Mutating a minibinder against a bacterial DsrE family protein

The surface covered on this bacterial DsrE family protein consisted of helices and a charged loop, with exposed proline and leucine side chains near a glutamate and lysines. A 78-residue minibinder laid three strands across it. Every structure and outcome described here was computed, and none came from a binding measurement.

Target sequence: MSKIAIILHAEPGTHDSLGRALHALLYSKELNEEGHEVKLIFDGGGTKWIEEFSKEHKMTPLYQTLKSAGIISGVCDHCVTAFGVEKDLVRKEGLPLVSEYNGHPSIAKLVSSGFQIITL

Starting binder sequence: PDAAELDRIMRFAARFFYRNGGRFDPAAFKRALRRRYPYLYRRYGRNAVFYFDPERSKLYMQFFDGGELYLVKRRVPN

At the start, binder Val49, Tyr51, Gln62 and Leu71 surrounded target Pro61, while binder Arg56, Lys58, Tyr60 and Lys73 gathered around target Glu56. Each design was compared with the parent sequence, meaning the best one so far.

E55G+K58Y+Y60K was predicted to bind much more weakly. In the parent, binder Lys58 had formed a salt bridge and Tyr60 a hydrogen bond with target Glu56, while binder Glu55 grazed target Lys92. The mutant could not be placed reliably, so disruption around Glu56 was only a plausible cause.

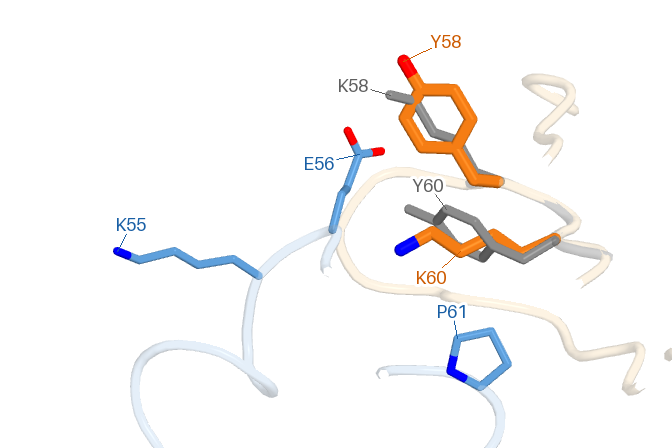
Y60K and K58Y overlaid on the parent pose near target Lys55, Glu56 and Pro61, with old side chains gray, new ones orange and target residues blue. The close-ups each come from a single predicted structure, whose polar contacts are dashed; a bond that most other predictions lack is treated as absent in the text.

With V49F+L71E+K73M, computed binding went down sharply. Binder Val49 and Leu71 had rested against target Pro61, and binder Lys73 had paired with target Glu56. No dependable complex emerged. Added bulk, a charge in place of leucine or the missing salt bridge could each have contributed.

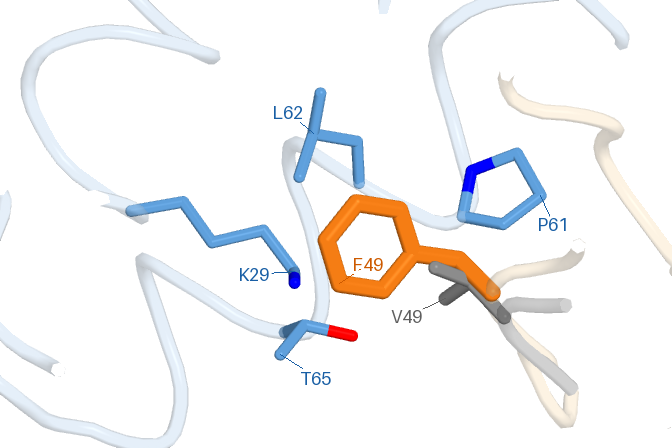
V49F overlaid on the parent pose near target Lys29, Pro61, Leu62 and Thr65.

Q62Y+F64Y+L71E was expected to reduce affinity greatly. Binder Gln62 had hydrogen-bonded to the backbone of target Leu62, and binder Phe64 had lain against target Leu22. The tyrosines may have crowded this area, but the binding geometry was uncertain and L71E again removed a nonpolar side chain.

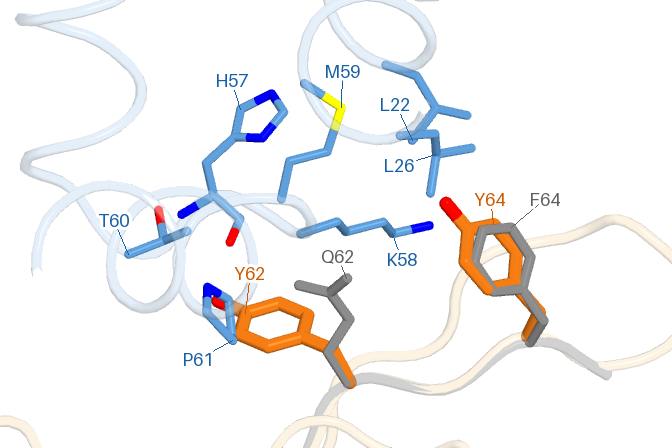
Q62Y and F64Y overlaid on the parent pose near target Leu22, Leu26 and His57 through Pro61.

Y51M+K58N+L69D was also predicted to bind far more weakly. It removed the binder's ring against target Pro61 and Gln64, a positive charge beside target Glu56, and a leucine against target Lys58. Without a trustworthy pose, the roles of the replacements remained unknown.

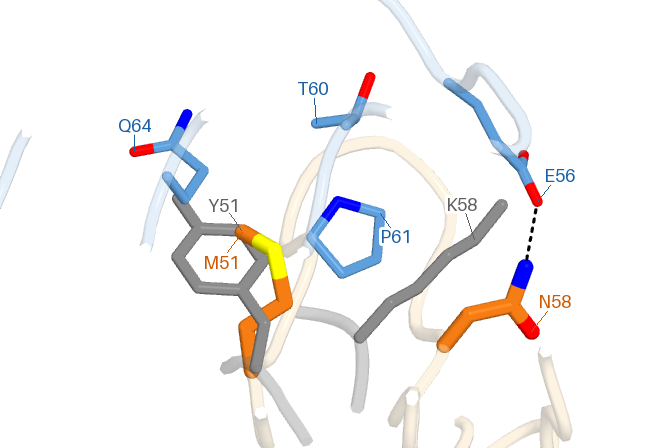
Y51M and K58N with target Glu56, Thr60, Pro61 and Gln64.

Q62S was expected to enhance affinity. Serine kept the contact with target Pro61 but gave up the hydrogen bond to the backbone of target Leu62, a residue that binder Val49 now touched. The shorter side chain may have let the strands settle against the helix, outweighing the lost bond. Q62S entered the parent sequence.

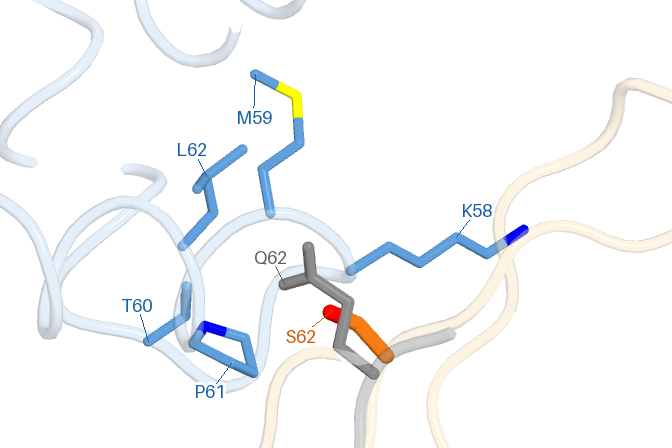
Q62S with target Lys58 through Leu62.

Computed binding went down steeply with Y60H. Histidine still touched target Glu56 but lacked the tyrosine's hydrogen bond, and binder Asp53 now sat close to that glutamate. The shorter ring probably could not reach as the hydroxyl had, and repulsion between the acids may have added to the cost.

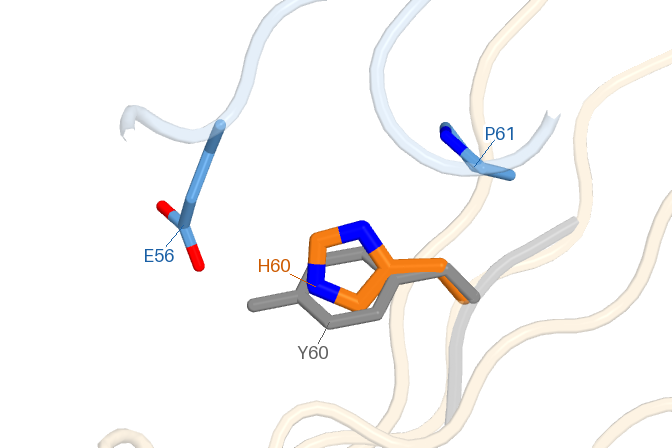
Y60H with target Glu56 and Pro61.

The Y51Q design was predicted to bind more weakly. Glutamine retained the contacts with target Pro61 and Gln64, and binder Ser62 even gained a hydrogen bond to the backbone of target Lys58. These contacts did not explain the decline, although an aromatic face generally covers proline better than a flexible amide does.

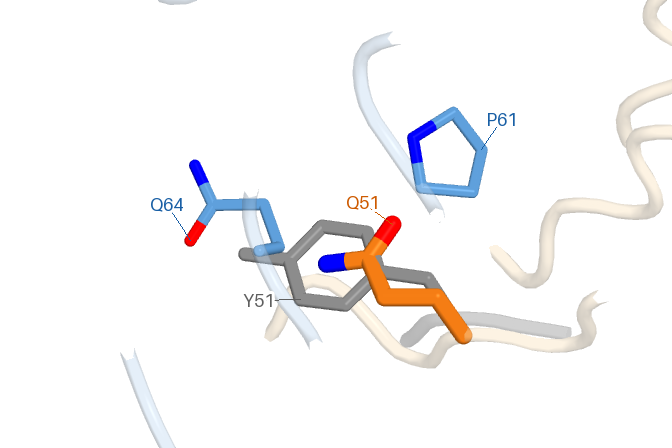
Y51Q with target Pro61 and Gln64.

Y51F+K58E+L69A was expected to reduce affinity severely. Binder Leu69 had been touching target Lys58 and Met59, which alanine would struggle to reach, and K58E reversed a charge facing target Glu56. Y51F kept the ring but dropped its hydroxyl. No reliable pose was found, and the effects could not be separated.

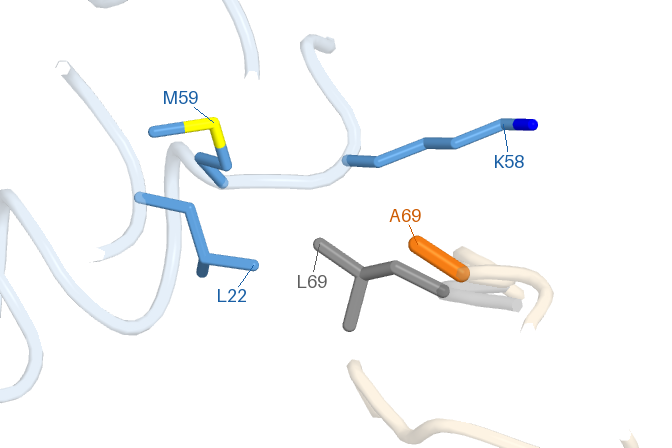
L69A overlaid on the parent pose near target Leu22, Lys58 and Met59.

For Y60F+L69Y+K73M, computed binding fell a long way. The binder lost both the Tyr60 hydroxyl and the Lys73 charge that had engaged target Glu56, while its position 69 grew bulkier. Depriving the glutamate of polar partners was a reasonable explanation, though the complex was too uncertain to confirm it.

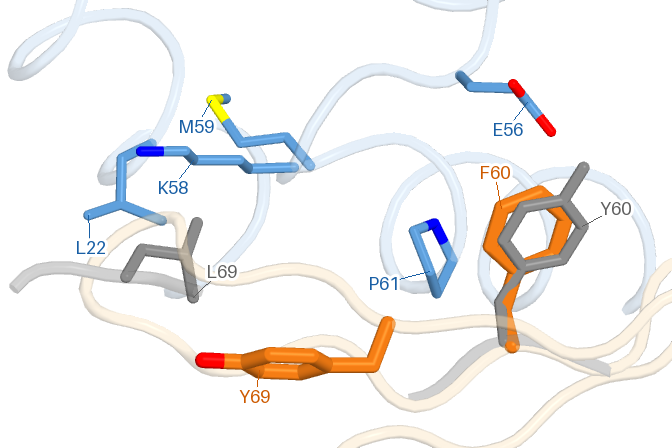
L69Y and Y60F overlaid on the parent pose near target Leu22, Glu56, Lys58, Met59 and Pro61.

R56H+F64L+L69Y was predicted to bind much more weakly. Binder His56 lost the arginine's hydrogen bond to the backbone of target Ser54 and its contact with target Glu56, and binder Leu64 no longer reached target Leu22. The new tyrosine lay against target Leu22 and Lys58 rather than Lys58 and Met59, apparently without making up the losses.

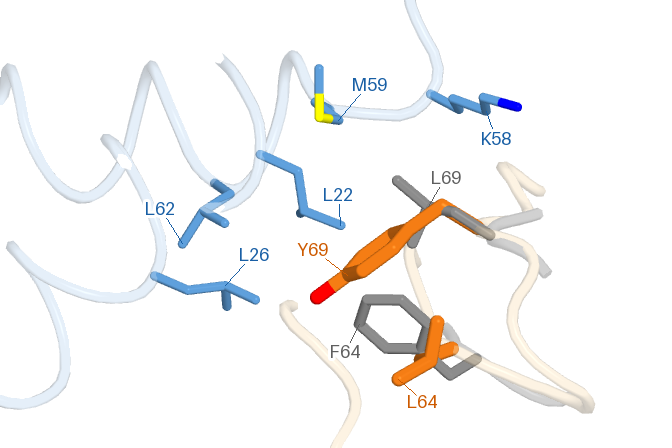
L69Y and F64L with target Leu22, Leu26, Lys58, Met59 and Leu62.

With V49D, computed binding went up. Aspartate preserved valine's contacts with target Pro61 and Leu62, and added a salt bridge to target Lys29 and a hydrogen bond to target Thr65. The backbone of binder Asn47 also bonded to that lysine. A short acid seemed to suit this boundary between nonpolar and polar surface, and V49D joined Q62S in the parent sequence.

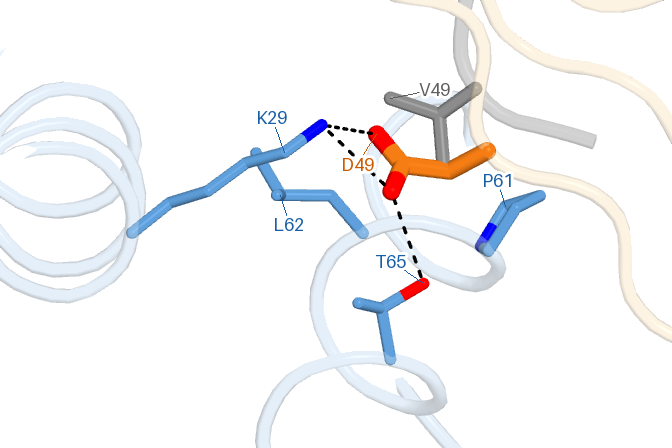
V49D with target Lys29, Pro61, Leu62 and Thr65.

V72A left predicted affinity essentially unchanged. Neither valine nor alanine at this position on the binder's third strand made lasting contact with the target, and the mutation was not kept.

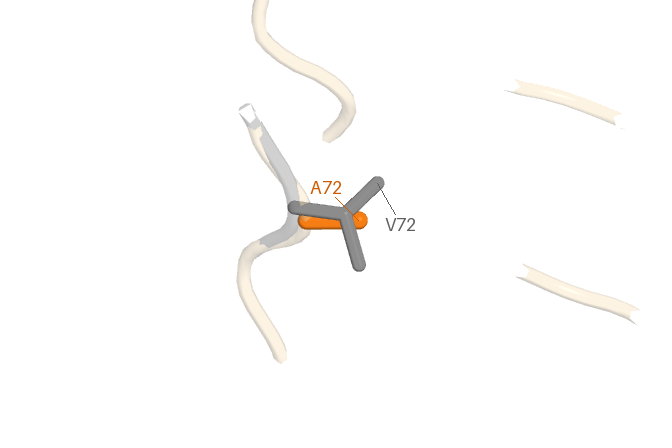
V72A, with no target residue near enough to draw.

K58L was expected to reduce affinity. Leucine only brushed target Glu56, where lysine had formed a salt bridge, and binder Arg56 lost its hold on target Ser54 and Glu56. Binder Leu71 gained contact with the glutamate, but nonpolar contact appeared a poor substitute for charge pairing.

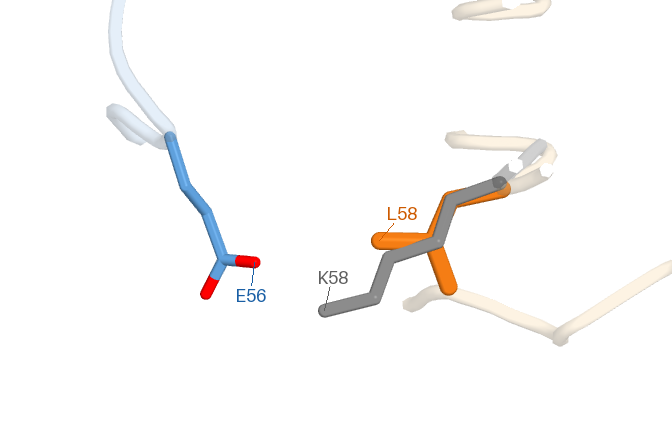
K58L with target Glu56.

The R56Y design was predicted to bind more weakly. From a binder loop, arginine had reached the backbone of target Ser54 and leaned on target Glu56, whereas tyrosine engaged neither consistently. As histidine had also lost these contacts, the site probably needed a long, flexible hydrogen-bond donor.

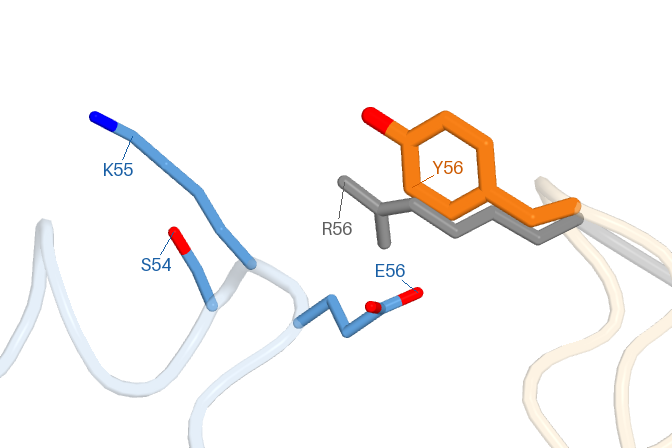
R56Y with target Ser54, Lys55 and Glu56.

Computed binding went down with E55P. In this parent, binder Glu55 formed a salt bridge with target Lys92, and proline offered no persistent contact in its place. The lost charge pair was the simplest explanation, though proline may also have constrained the loop.

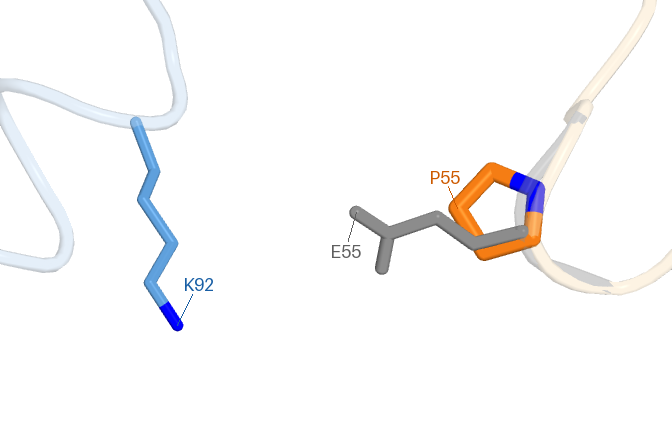
E55P with target Lys92.

D53S+S62G+F64I was predicted to bind more tightly. Binder Gly62 only skimmed target Lys58 and Pro61, and binder Ile64 kept phenylalanine's contact with target Leu26 but not Leu22. Binder Leu71 gained contact with target Glu56, while binder Tyr51 lost one with target Thr60. Binder position 53 had no stable contact before or after, although removing its charge may have eased repulsion near target Glu56. The contacts did not clearly explain the gain, and no single mutation could be credited. All three were kept.

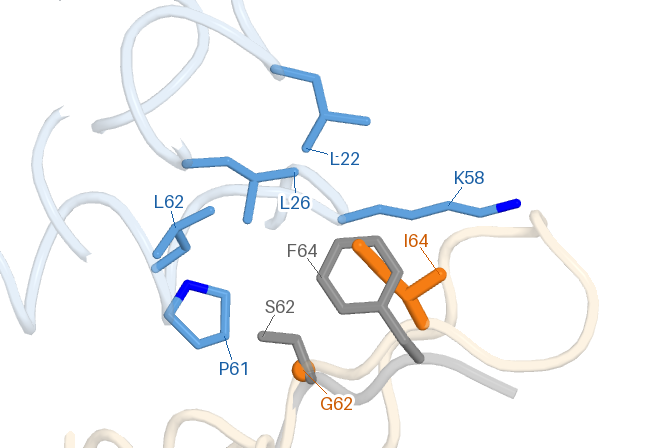
F64I and S62G with target Leu22, Leu26, Lys58, Pro61 and Leu62.

The best design overall carried V49D+D53S+Q62G+F64I and was predicted to bind far more tightly than the starting binder, with a confidently modelled interface.

Final binder sequence: PDAAELDRIMRFAARFFYRNGGRFDPAAFKRALRRRYPYLYRRYGRNADFYFSPERSKLYMGFIDGGELYLVKRRVPN

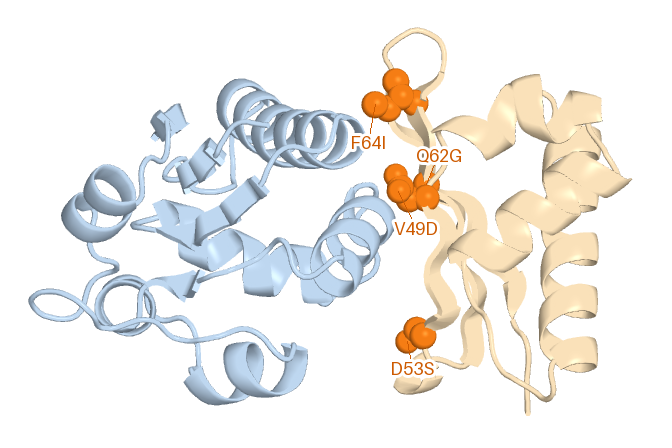
The final complex, with the target pale blue, the binder pale orange and side chains that differ from the start shown as orange spheres.

The predictions favored surrounding target Glu56 with positive charges and hydrogen-bond donors: binder Lys58 and Lys73 for salt bridges, Tyr60 for its hydroxyl, and Arg56, which also reached the target loop's backbone. Acids suited binder positions 49 and 55, facing target Lys29 and Lys92 respectively. The nonpolar surface was best served by aromatic Tyr51 and aliphatic Leu71 of the binder against target Pro61, with binder Ile64 and Leu69 covering target Leu26 and Leu22, and a small residue at binder position 62. The predictions argued against removing the polar partners of target Glu56 or the ring at binder position 51. Less directly, since other changes accompanied them, they also disfavored acids near that glutamate or in place of binder Leu69 and Leu71.